# A minibinder against a YceI-like protein from Flavobacteriaceae

A histidine, able both to stack and to hydrogen-bond, projects from a β-strand of the target, a lipid/polyisoprenoid-binding YceI-like domain-containing protein from Flavobacteriaceae. The surrounding strands and loops mix aliphatic, polar and charged side chains.

Target sequence: MGKGQLTIFFLMLAPILHTQTIYSTREGHILIKANIDGNAFKAESHQLSMFFDYTSKEITGSIDLRTIDTNNPQLATYLKSTQAPIWIRFSGKVPVEDFLLRPHEPIDFNWLVTIRLPNKEVQNYFKATLTHIPQGPTFSCLLSAGGFIEKTISPSLNQVVPGLEGSIEIKFAQLILKKE

Starting minibinder, 94 residues: GVELERDDDGRWRLTINGRVFKEIGEDDDDFESNNLNLGGWDPADFSDEAMLIAAEIQSHLRVLAMPNDPSPDSPVVKRDAAKIRELAEQLAAQ

All structures and outcomes here are computed rather than measured, and real binding may differ. Each mutant is made from the current lead, the best design so far, and compared with it.

1. H60Q, in the binder's second helix, underperforms the starting design in silico. His60 rests against the target's His29, whereas the glutamine mutant cannot be placed reliably on the target. Ring-to-ring packing may provide something a flexible amide cannot, and His60 stays.

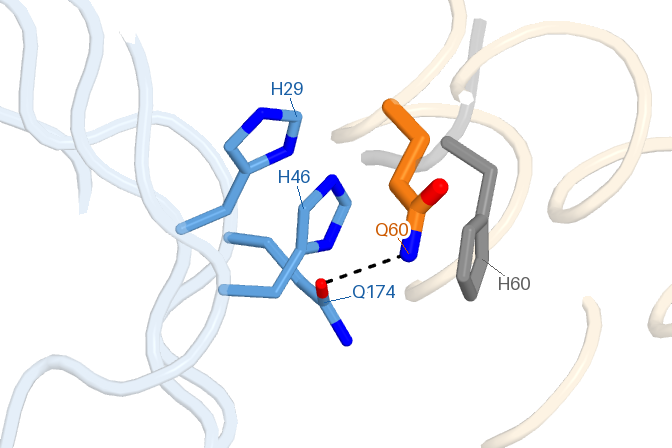
H60Q, with the old side chain in gray, the new one in orange, and target residues His29, His46 and Gln174 in blue. Each close-up shows one of several predicted models, with close polar atoms joined by dashes; the discussion ignores those that don't recur across predictions.

2. D80S, in the third helix, is expected to hurt. Asp80 hydrogen-bonds to His46 in a target loop; with serine, the binding mode becomes uncertain. A shorter, neutral side chain is plausibly a poorer partner for that histidine, and the aspartate is retained.

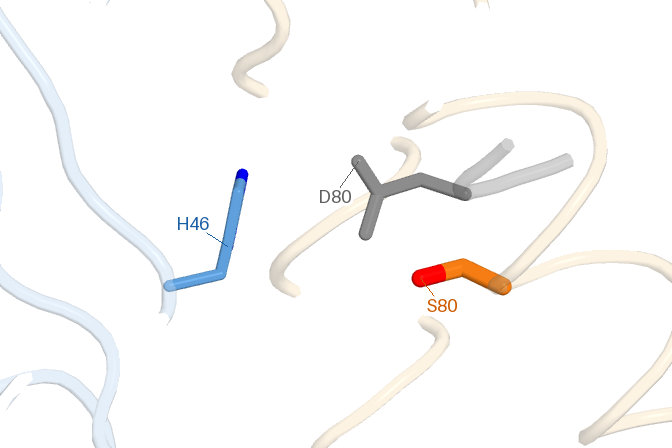
D80S beside the target's His46.

3. D48P, early in the second helix, outperforms the starting design in silico and becomes the current lead. Asp48 lies against target Pro134, while proline only grazes Ile133 and Pro134, so added contact does not explain the gain. Proline may steady the start of the helix, or help by removing a charge from nonpolar surroundings.

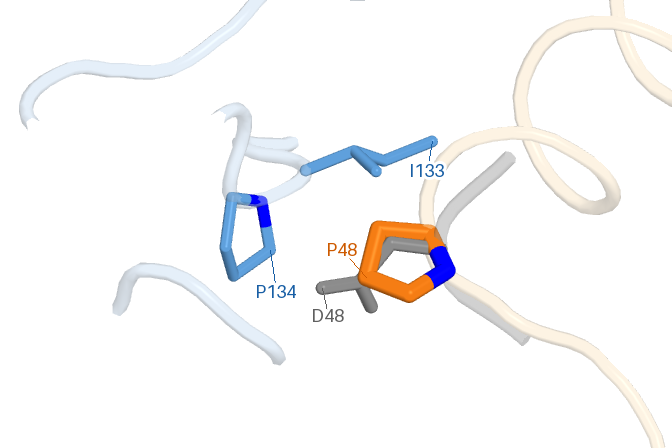
D48P with target residues Ile133 and Pro134.

4. The loop substitution E26Q is expected to give a much weaker binder and is dropped. Glu26 forms salt bridges with the target's Lys33 and Lys42, and the mutant has no dependable predicted placement. Because glutamine preserves size but removes charge, electrostatic pairing is the likely requirement.

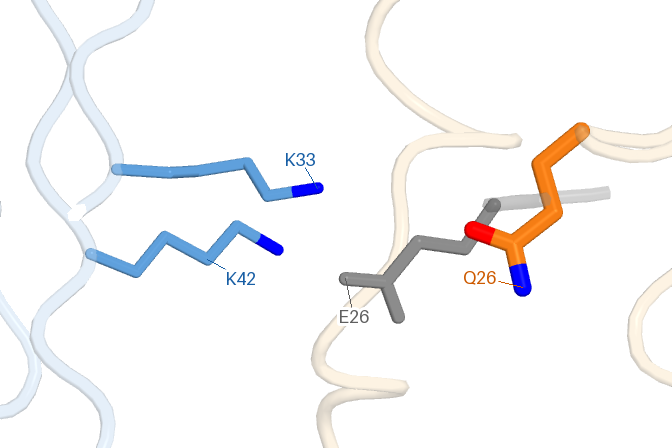
E26Q with the target's Lys33 and Lys42.

5. R62A, in the second helix, is expected to help and joins D48P in the current lead. Arg62 merely brushes target Leu31, Ser144 and Gln174, and alanine sits just as lightly by Leu31 and Ala173. Elsewhere, binder Asn34 gains hydrogen bonds to the backbone of target Ala145 and Phe172. Removing a bulky, underused side chain may let the binder settle better, even though its Val63 leaves target His46 and its Asp30 approaches the like-charged target Glu169.

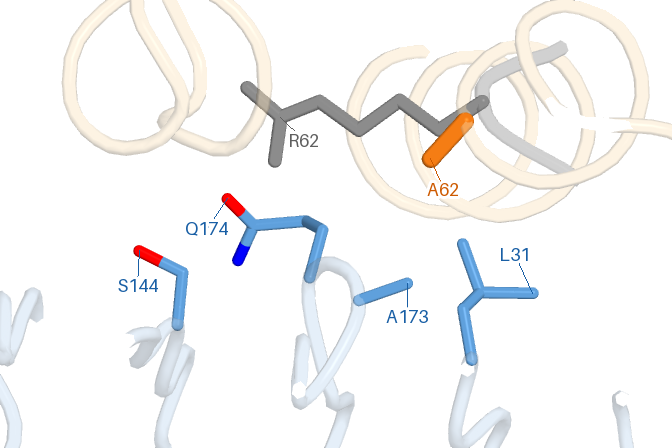
R62A among target residues Leu31, Ser144, Ala173 and Gln174.

6. A55S, midway along the second helix, underperforms in silico. Alanine nestles against target Leu142, Gln174 and Ile176. Serine keeps Leu142 and hydrogen-bonds to Gln174 but loses Ile176, and hydrogen bonds from binder Asn34 and Asn35 to target Ala145 and Thr129, respectively, disappear. A hydroxyl seems a poor trade in this largely aliphatic patch, and Ala55 remains.

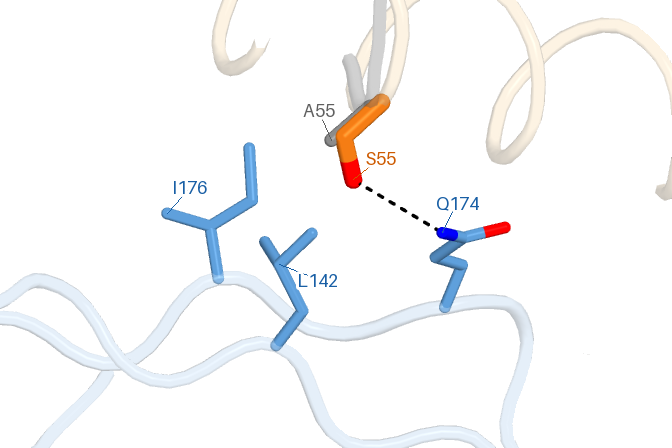
A55S with the target's Leu142, Gln174 and Ile176.

7. One helical turn along, S59R is expected to hurt severely. Ser59 hydrogen-bonds to target His29 and lies against Gln174; the arginine mutant yields no trustworthy complex. The space probably cannot accommodate so long a side chain, and serine is kept.

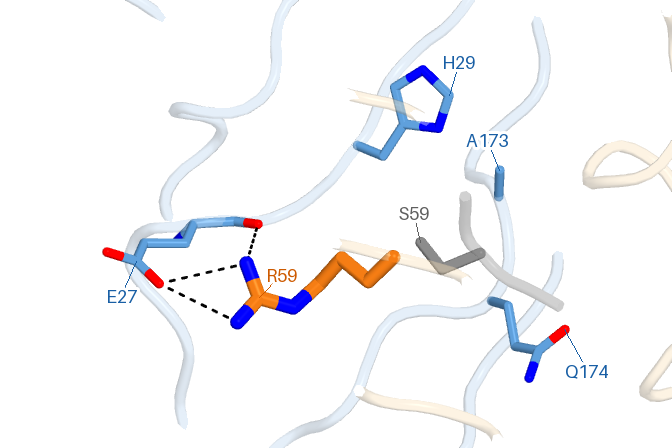
S59R amid target residues Glu27, His29, Ala173 and Gln174.

8. The P67E mutant, altered in the loop after the second helix, is expected to be a weaker binder and is set aside. Pro67 only skims target Lys42, and glutamate finds no lasting partner. Binder Asn68 loses its hydrogen bond to the backbone of target Asp69, while binder Gln58 and Ser59 lose their packing against target Gln174. Proline's contribution may therefore lie in shaping the loop.

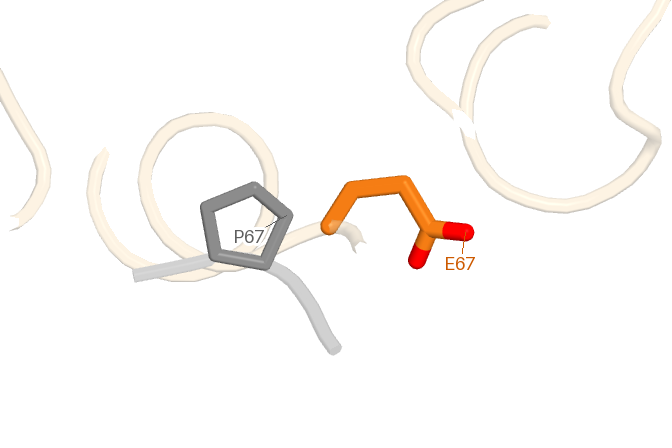
Close-up of P67E in the binder.

9. E26L underperforms the current lead in silico and is not kept. Glutamate lies along target Lys33 and pairs with the charges of Lys33 and Lys42, whereas leucine makes no persistent contact. New packing elsewhere, including binder Leu36 against target Leu142, apparently cannot offset the missing charge.

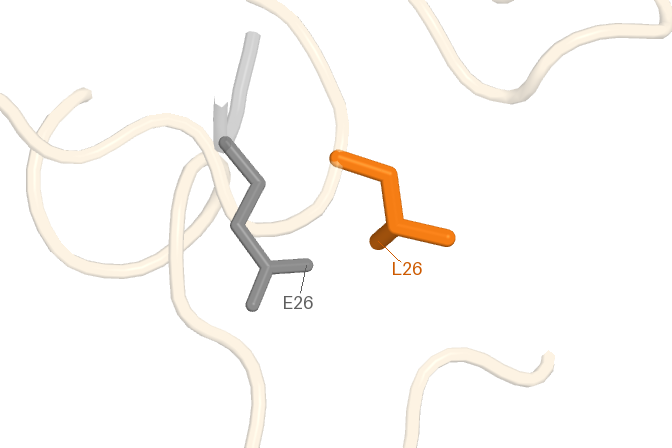
E26L, with the old binder superimposed on the new pose.

10. N34F, in the first helix, performs about the same in silico, leaving the current lead unchanged. Asn34 hydrogen-bonds to the target backbone at Ala145, Phe172 and Gln174 and leans on Lys171; phenylalanine retains only the Lys171 contact. The ring's nonpolar surface may compensate, but the contacts do not establish why the loss is tolerated.

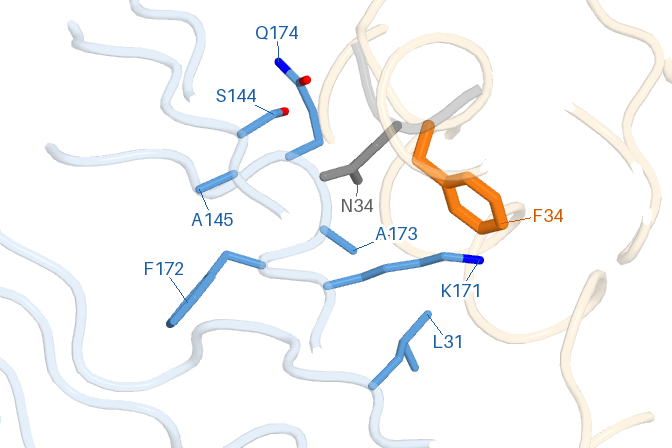
N34F with target residues including Ala145, Lys171, Phe172 and Gln174.

11. In the third helix, R79Q is expected to hurt. Arg79 forms a salt bridge with target Glu44 and both packs against and hydrogen-bonds to His46. Glutamine holds neither partner, and binder Asp30 also loses its salt bridge to target Lys171. Arginine's reach and positive charge probably both matter, and it stays.

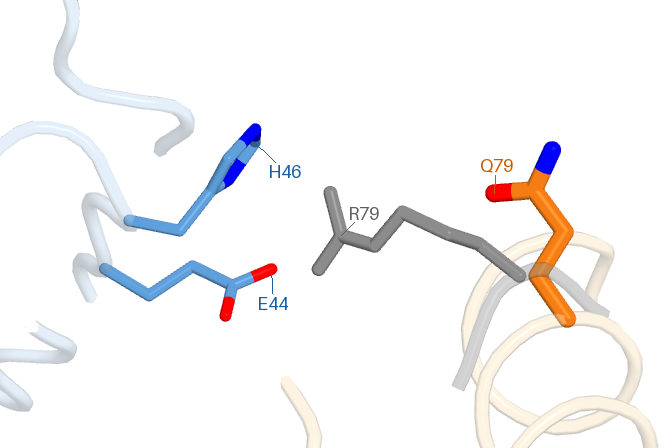
R79Q with the target's Glu44 and His46.

12. S59H underperforms by a wide margin in silico and is discarded. In place of serine's contacts with target His29 and Gln174, there is no reliably predicted arrangement. Histidine can hydrogen-bond, yet fares like arginine, which suggests that bulk is their shared problem.

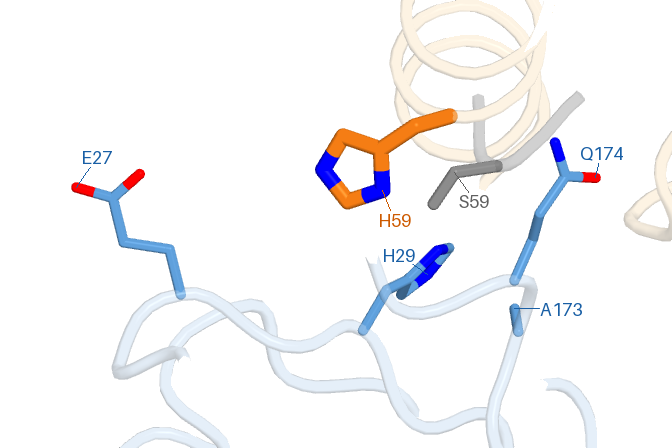
S59H amid target residues Glu27, His29, Ala173 and Gln174.

13. With L52F in the second helix, the design is expected to be a far weaker binder. Leucine fits against target Ile133, Gln135 and Ser140. Phenylalanine keeps Ser140 but trades the others for Ile176 and Lys178, and the backbone of binder Leu36 loses its hydrogen bond to target Gln174. Despite some contacts gained elsewhere, the larger ring seems to disturb the fit, and Leu52 is retained.

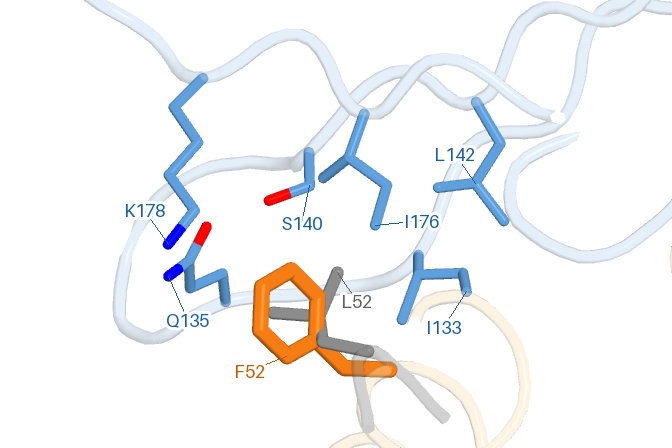
L52F with target residues Ile133, Gln135, Ser140, Leu142, Ile176 and Lys178.

14. N68P, in the loop after the second helix, greatly outperforms the current lead in silico and replaces it. Asn68 touches target Lys42, Thr70 and Asn71 and hydrogen-bonds to the Asp69 backbone. Proline gives up that bond but packs against all of these residues, plus Ala43 and Glu44. Binder Val63 and Val76 gain contact with target Glu44 and Asp69, respectively, and binder Ser59 hydrogen-bonds to the backbone of target Gln174. Consecutive prolines may hold the loop in a complementary shape.

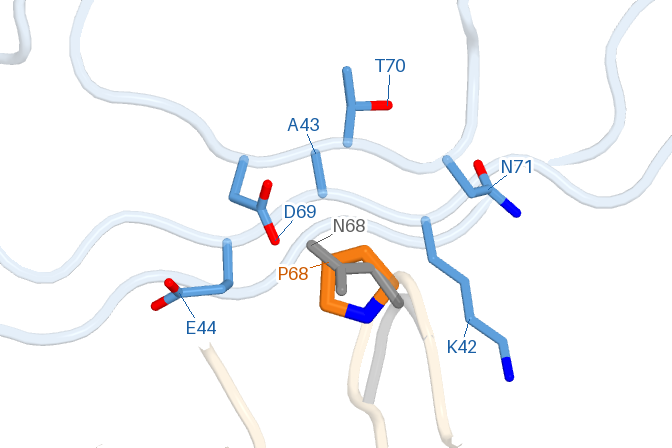
N68P with the target's Lys42, Ala43, Glu44, Asp69, Thr70 and Asn71.

15. E26G is expected to hurt and is not adopted. Glycine keeps none of glutamate's contacts with target Lys33 and Lys42, and binder Asn34 loses its hydrogen bond to the backbone of target Phe172. Loss of charge would account for glutamine, leucine and glycine all falling short, although the contacts do not explain why glutamine fares worst.

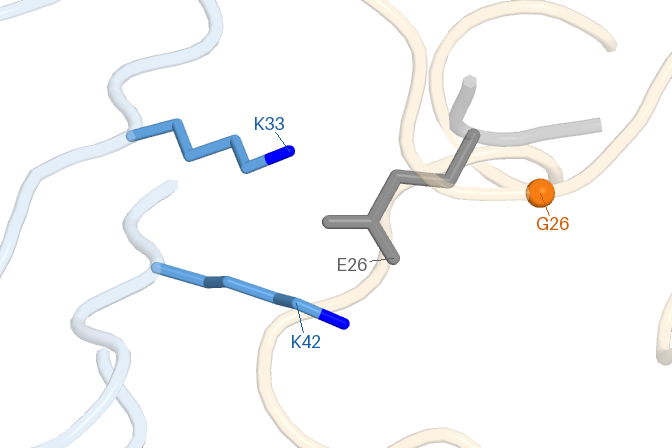
E26G with the target's Lys33 and Lys42.

The best design overall is D48P/R62A/N68P, which far outperforms the starting design in silico and has a confidently predicted interface.

Final sequence: GVELERDDDGRWRLTINGRVFKEIGEDDDDFESNNLNLGGWDPADFSPEAMLIAAEIQSHLAVLAMPPDPSPDSPVVKRDAAKIRELAEQLAAQ

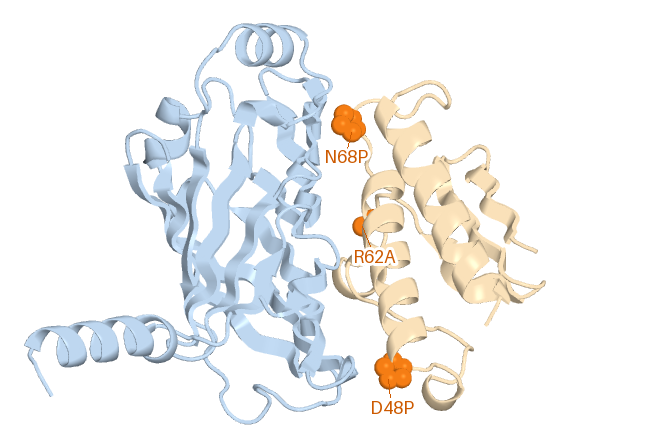
The final complex, with the target in pale blue, the binder in pale orange and the D48P/R62A/N68P side chains as orange spheres.

Against this target, the predictions favor a closely fitted second helix. On the binder, that means leucine at 52 against target Ile133, alanine at 55 against Leu142 and Ile176, and a small serine at 59 with histidine at 60 against His29. Around this core they favor complementary charges: binder Glu26 for target Lys33 and Lys42, and binder Arg79 for target Glu44 and His46. Aspartate is also preferred to serine at binder position 80, although its His46 contact is absent from the final model.

The predictions further favor proline at binder positions 48, 67 and especially 68, and alanine over arginine at 62, while position 34 accepts asparagine or phenylalanine. They argue against adding bulk at 52 or 59, placing a hydroxyl at 55, or removing the charge at 26 or 79.